User: The target is a putative iron-only hydrogenase system regulator from Bacillota, possibly one domain of it: METRVAIIGIIVEDVDSVEKLNGILHNYGRYIIGRMGIPYREKGINIISLAVDAPQDIISALSGKLGRLPGVSTKAVYSKSKDKAENGGSDEKTDR

The starting nanobody, numbered sequentially along its chain, is: QVQLQESGGGLVQPGGSLRLSCAASGDTFRIQRMGWYRQAPGHQRELVAVKKSRDTTKYTESVKGRFTISRDNARKMVYLQMNSLKPEDTAVYYCNAAIITLRDGIFYAEDYWGQGTQVTVSS

Modelled complex:
């Protein structure tokens, strides 16, 4: 199956979403290769940067679940290069 | 750690007003939400008013238009102005604050509570 490397930027503006957010991230932990958090206390904004390596549908599902939480916004930025060994549907394209 | 101290409770006649104050001390830099809850005997603690962010305020329906929450970030104070008080507003009022901490790239939210201040509305 094709996998992609991406960075998911996450902005948390509602502290009441933190516990559910952590639960979601825990369930996707096998795909997370790194994370960084910045508590911007002056604005009451908490910033998370996730580095992930996962199939596209997993990245989309993770981003969608997080973005549905109250006060949580997400945006994924994808690597321009794909891992050839994990490029499922793209394996068909690559063979062509 | 955060400590919260309420003040301003008391006995008041129906239709009267009170202003509750809550002073925060300790790790107040980490506070991201402050609010007021209340608990009457035989009832669960219920939300009264909360400021979740700079511009987000929520009130329970029964107090809308009568109660106003405000926050003084410089003094680390939160206030509850209670107007047009009714006997059903009788309760212990608790100040609440939520803080955020960061550990190993993971945010944790933790709630802190004051000891409460009694508000009694009766003739």
């Amino acid at each position: 199956m094709e996998t992609r490397v991406a960075i998911i930027g996450i902005i948390v503006e509602d502290v009441d979403s933190v516990e559910k957010l952590n639960g979601i991230l825990h369930n996707y932990g096998r795909y997370i290769i790194g994370r960084m958090g910045i508590p911007y206390r002056e604005k009451g904004i908490n910033i998370i940067s996730l580095a992930v390596d996962a199939p596209q549908d997993i990245i989309s599902a993770l981003s969608g679940k997080l973005g549905r939480l109250p006060g949580v916004s997400t945006k994924a930025v994808y690597s321009k290069s794909k891992d050839k060994a994990e490029n499922g549907g793209s394996d068909e394209k690559t063979d062509r | 750690q955060v400590q919260l101290q309420e003040s301003g409770g008391g006995l008041v006649q129906p239709g009267g007003s009170l202003r509750l104050s809550c002073a925060a001390s300790g790790d107040t830099f980490r506070i991201q939400r402050m609010g007021w809850y209340r608990q009457a005997p035989g009832h669960q603690r219920e939300l009264v008013a909360v400021k979740k962010s700079r511009d987000t305020t929520k009130y329970t329906e029964s107090v809308k238009g009568r109660f106003t929450i405000s926050r003084d970030n410089a003094r680390k104070m939160v206030y509850l102005q209670m107007n047009s008080l009714k006997p059903e507003d009788t309760a212990v009022y608790y100040c609440n604050a939520a803080i955020i901490t960061l550990r190993d790239g993971i945010f944790y939210a933790e709630d802190y509570w004051g000891q409460g201040t009694q508000v009694t509305v009766s003739s």

Expert: Every structure and effect on binding here comes from computational prediction rather than measurement.

User: I'm tempted to drop R30N with I106V from the panel. Would that mean missing a better binder?

Expert: No, predicted binding is about the same. In CDR1, N30 replaces a like-charge encounter with target R41 by a hydrogen bond, while V106 in CDR3 rests against target R35 as isoleucine does. The seemingly friendlier chemistry brings no net gain, so the starting design stays.

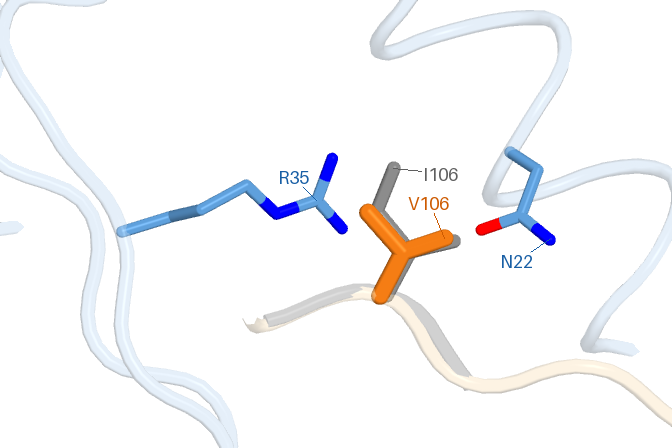
I106V is shown near target N22 and R35, with the old side chain gray, the new one orange and target residues blue. Each close-up shows one of several predicted models, with close polar atoms joined by dashes; the text counts only contacts that most of the models share.

User: Estimate whether R30S with F107L improves, impairs, or maintains binding.

Expert: It likely improves binding, and this becomes the best design so far. Serine removes the positive charge beside target R41, which gains a salt bridge with binder D27. In CDR3, L107 gives up phenylalanine's contacts with target G37, I38 and P39 and reaches V12 and V18, keeping N46, I48 and a backbone hydrogen bond to N22. Leucine may fit this hydrophobic patch better, though either mutation could be responsible.

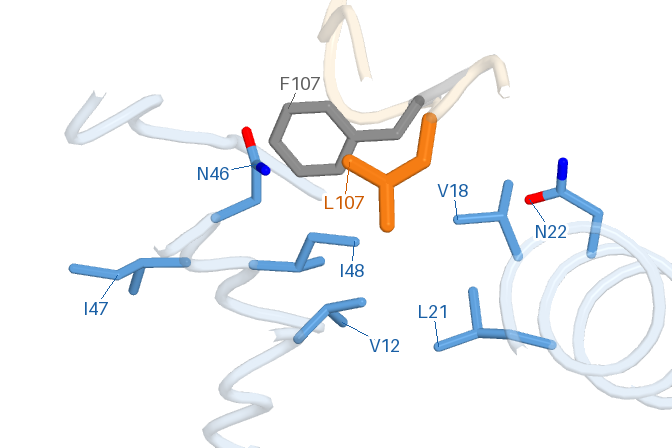
F107L is shown with target V12, V18, N22, N46 and I48.

User: Does combining I100L, L107Q and Y108S favour binding or disfavour it?

Expert: The prediction disfavours it, so none is kept. In CDR3, L100 gains neighbours but leaves target V18, and position 108 only grazes V18 either way. Q107 hydrogen-bonds to target N46 but loses V12. Placing a polar amide among hydrophobic side chains may cost more than that bond returns.

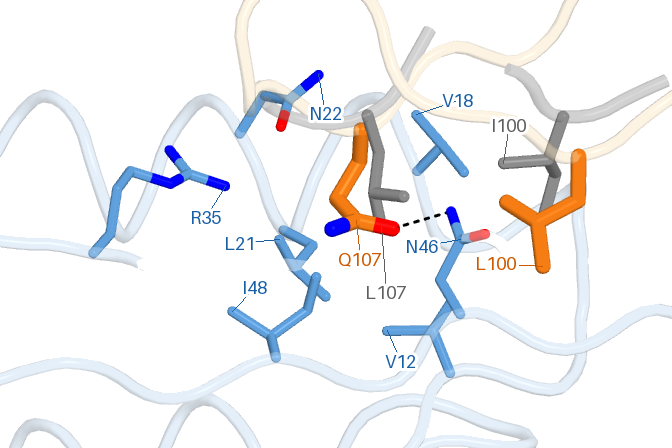
L107Q and I100L are shown with target V12, V18, N46 and I48.

User: If T57P and I106T went into the binder, would the complex be more or less stable?

Expert: About equally stable in the model, so the best design so far stands. Position 57 in CDR2 makes no lasting target contact as either residue. T106 only brushes target N22 and R35, suggesting that isoleucine's firmer contact with R35 is worth little.

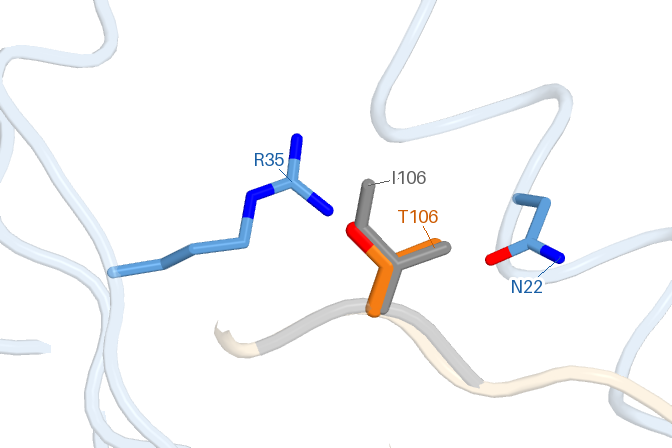
I106T is shown with target N22 and R35.

User: Would skipping A98I with L107F mean missing a better binder?

Expert: No, drop them; predicted binding declines. I98 in CDR3 meets target V15 just as alanine does. F107 returns to target G37, I38 and P39, abandoning V12 and V18, and the salt bridge from binder D27 to target R41 disappears. This fits a preference for leucine at 107, although the bulkier I98 may contribute.

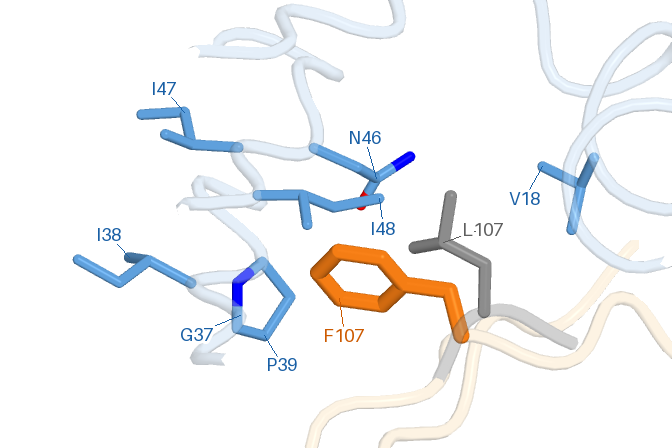
L107F is shown with target V18, G37, I38, P39 and I48.

User: What is your estimate for D27Y with I106P?

Expert: They likely impair binding severely and are discarded. The model cannot place this binder reliably, so there are no new contacts to interpret. Tyrosine removes the CDR1 charge that pairs with target R41, and proline could distort CDR3 beside target R35, but both explanations are conjecture.

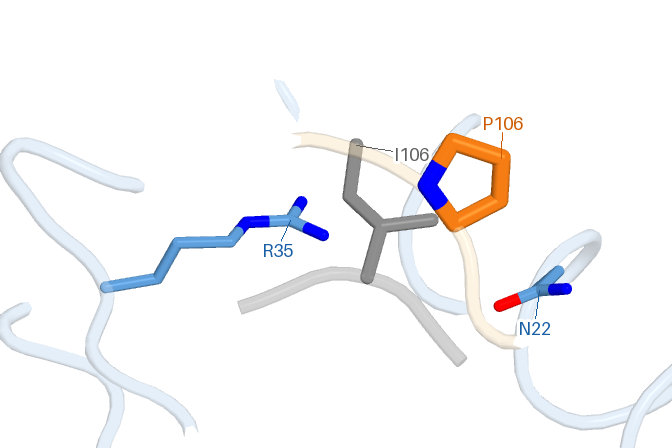
I106P is shown with target N22 and R35.

User: Do D27Q, S30N and G105W together favour binding or disfavour it?

Expert: They are predicted to disfavour it and are left behind. Neutral Q27 loses the salt bridge to target R41, and N30 only skims R41 and G44. In CDR3, G105 lies lightly along the target's R35 to G37 strand; tryptophan leans on R35 while binder I106 loses that contact. The lost charge pair or the added bulk could explain the decline.

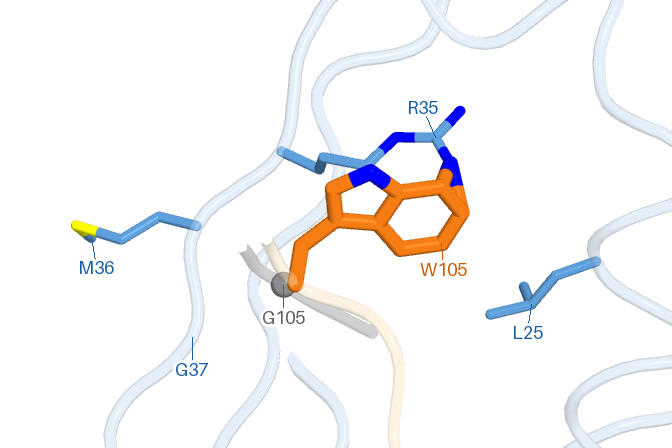
G105W is shown with target R35, M36 and G37.

User: With Y108L and A109L, would the complex be more or less stable?

Expert: Much less stable, by prediction, so neither stays. Position 108 remains peripheral, but L109 in CDR3 contacts target V15 instead of V18. Binder A98 loses V15, and binder D27 and F29 lose target R41. A larger residue at 109 may push the binder out of its seat.

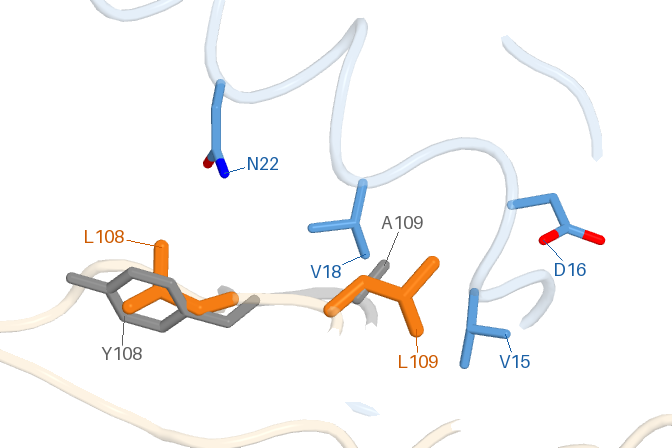
A109L and Y108L are shown with target V15, V18 and N22.

User: I'm tempted to drop S30A with L102M. Would I miss a better binder?

Expert: No, they are expected to bind about the same, and the best design so far is unchanged. A30, like serine, hardly reaches target R41. M102 in CDR3 keeps leucine's contacts with target G37, I38 and P39 and adds N46, so this surface seems to accept either aliphatic chain.

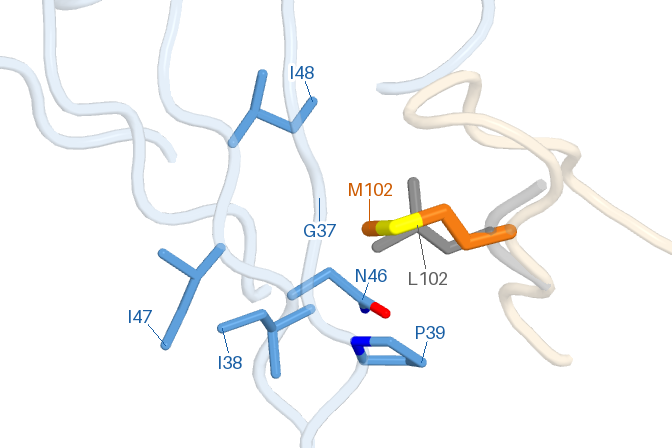
L102M is shown with target G37, I38, P39 and N46.

User: Estimate the effect of F29Y with I100F on binding.

Expert: They likely impair it and are not kept. Y29 in CDR1 largely loses phenylalanine's contact with target R41. F100 retains target V15 and V18 and spreads to V12, E13, D14, G44 and N46. Wider contact need not mean better fit: the rigid ring may crowd the site, or the loss at 29 may dominate.

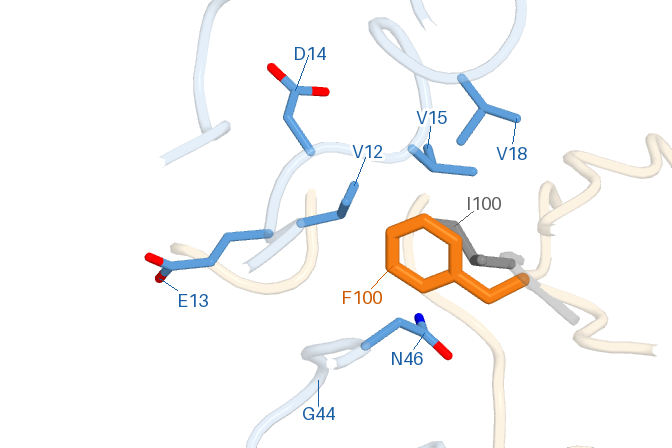
I100F is shown with target V12, E13, D14, V15, V18, G44 and N46.

User: Does I100M with G105N favour binding or disfavour it?

Expert: The prediction favours it, making this the best design so far. Flexible M100 keeps target V15 and V18 and extends to V12 and E13. Where glycine makes only glancing contact, N105 lies against target R35 and M36 and hydrogen-bonds to the backbone of R35 and G37. An amide suits an exposed strand edge, but this step cannot separate the two contributions.

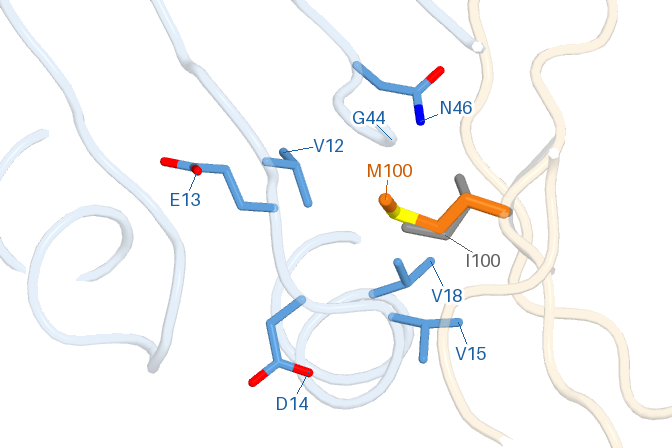
I100M is shown with target V12, E13, V15 and V18.

User: If S30W, K52V and L107M went in, would the complex be more or less stable?

Expert: Far less stable in the model, so all are set aside. W30 reaches target P39, but V52 in CDR2 loses lysine's salt bridges to target D14 and D16. Both M107 and binder M100 lose target V12. Leaving the acidic patch without its lysine is a plausible cause, though not an isolated one.

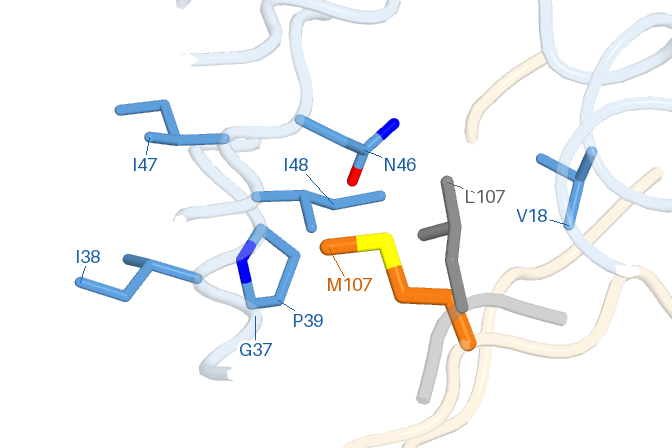
L107M is shown with target V18, N46 and I48.

User: Would dropping the combination of Q32V, L107M and A109W mean missing a better binder?

Expert: No, drop it; predicted binding falls sharply, and no trustworthy docking emerges. Valine lacks the amide with which Q32 in CDR1 can hydrogen-bond to the backbone of target V15 and G44. Tryptophan may overfill alanine's place against target V18, and M107 alters the neighbouring hydrophobic contact. Their separate effects are unknown.

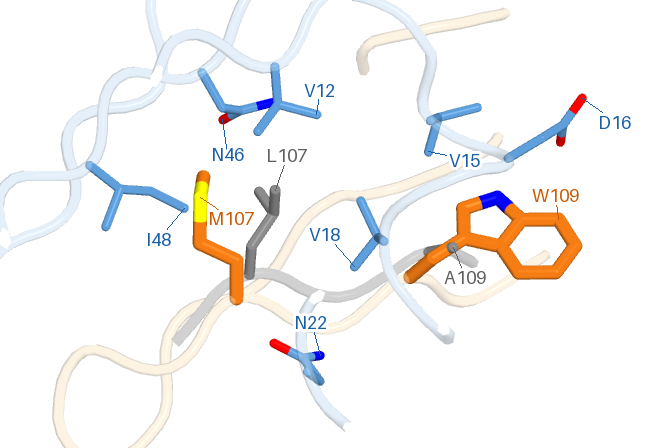
L107M and A109W are shown with target V12, V15, V18 and I48.

User: Estimate whether Q32H, I99W and M100W together improve, impair, or maintain binding.

Expert: They likely impair it greatly and are not carried forward. The binding arrangement is too uncertain to read contacts from. All three original residues lie near target V15, I99 only marginally, so introducing rings at all of them may overcrowd that area.

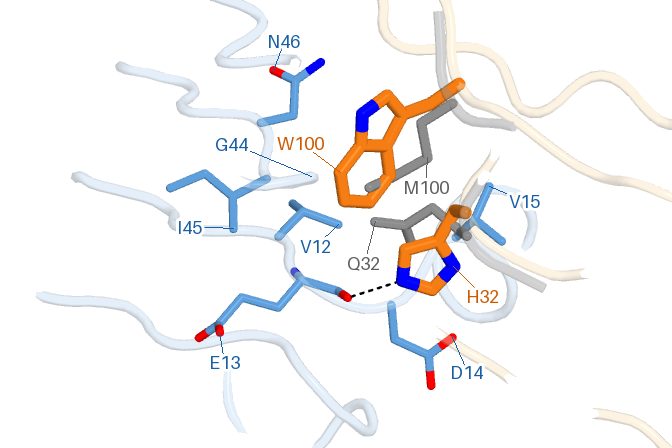
M100W and Q32H are shown with target V12, E13, V15 and G44.

User: Do F29L, Q32R and I99V together favour binding or disfavour it?

Expert: They are predicted to favour it, giving a new best design so far. L29 settles against target R41, which F29 by now only grazes. R32 loses glutamine's hydrogen bond to the backbone of target V15, but keeps the one to G44 and lies against both residues. V99 stays marginal, while binder M100 gains target N46. Snugger CDR1 packing may explain the gain, with no single mutation established as its source.

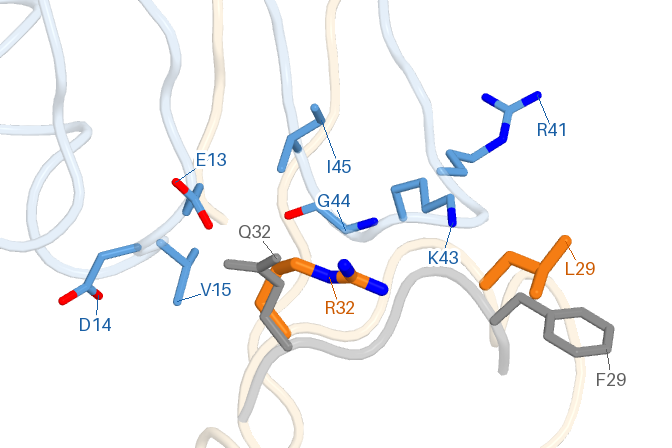
Q32R and F29L are shown with target E13, D14, V15, R41 and G44.

User: Would D104G with I106T make the complex more or less stable?

Expert: About equally stable, as computed, so neither is adopted. Position 104 in CDR3 has no persistent target contact before or after, and 106 merely brushes target R35 in both forms. Threonine again seems tolerated there.

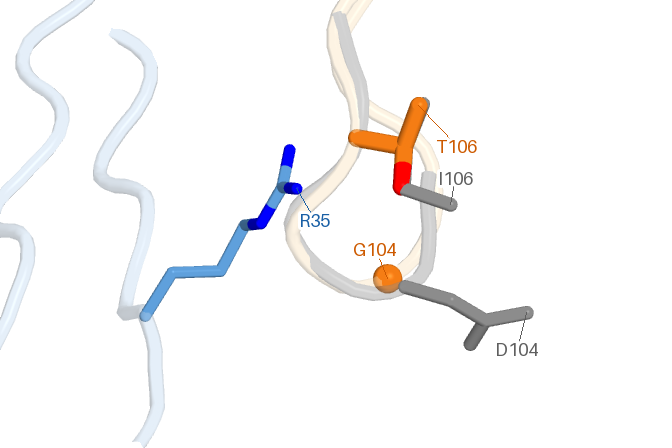
I106T and D104G are shown with target R35.

User: I'm tempted to drop I106T with A109R. Would that mean missing a better binder?

Expert: No, drop them; predicted binding declines. T106 stays peripheral. R109 keeps target V18, adds V15 and forms a salt bridge with D16, but binder M100 loses target V12 and E13, and binder L29 loses target R41. Since I106T appears in neutral steps, arginine is the likelier cause, perhaps because its bulk shifts the interface.

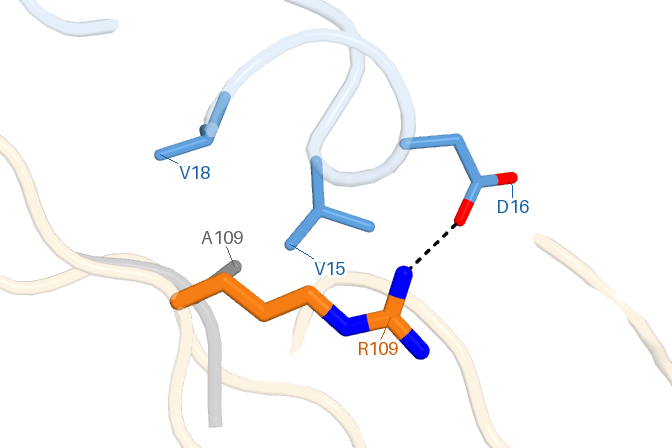
A109R is shown with target V15, D16 and V18.

User: Which design is best overall, and what does this target want?

Expert: The best carries F29L, R30S, Q32R, I99V, I100M, G105N and F107L: QVQLQESGGGLVQPGGSLRLSCAASGDTLSIRRMGWYRQAPGHQRELVAVKKSRDTTKYTESVKGRFTISRDNARKMVYLQMNSLKPEDTAVYYCNAAVMTLRDNILYAEDYWGQGTQVTVSS

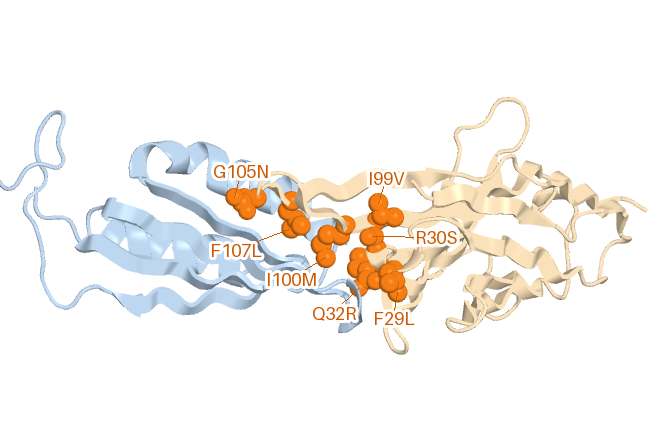
The whole final complex shows the target in pale blue and the binder in pale orange, with side chains that differ from the start as orange spheres.

It is predicted to bind far better than the starting design, with moderate confidence in the modelled interface.

The predictions favour an aliphatic CDR3 core: methionine at 100 and leucine at 107 against target V12 and V18, leucine or methionine at 102 over target G37 to P39, and small alanines at 98 and 109 beside target V15 and V18. Around it, they favour binder N105 hydrogen-bonding to the target's strand backbone, and binder R33 and K52 pairing with the acidic patch at target D14 and D16. In CDR1, they favour L29 against target R41, a small neutral residue at 30, and R32 along target V15 and G44.

Binder positions 57, 104 and 106 appear more forgiving, although proline at 106 is suspect. The predictions argue against enlarging 109, putting aromatic rings at 100, replacing L107, or removing the charge of K52 or D27. Because mutations always come in groups here, each of these preferences is an inference.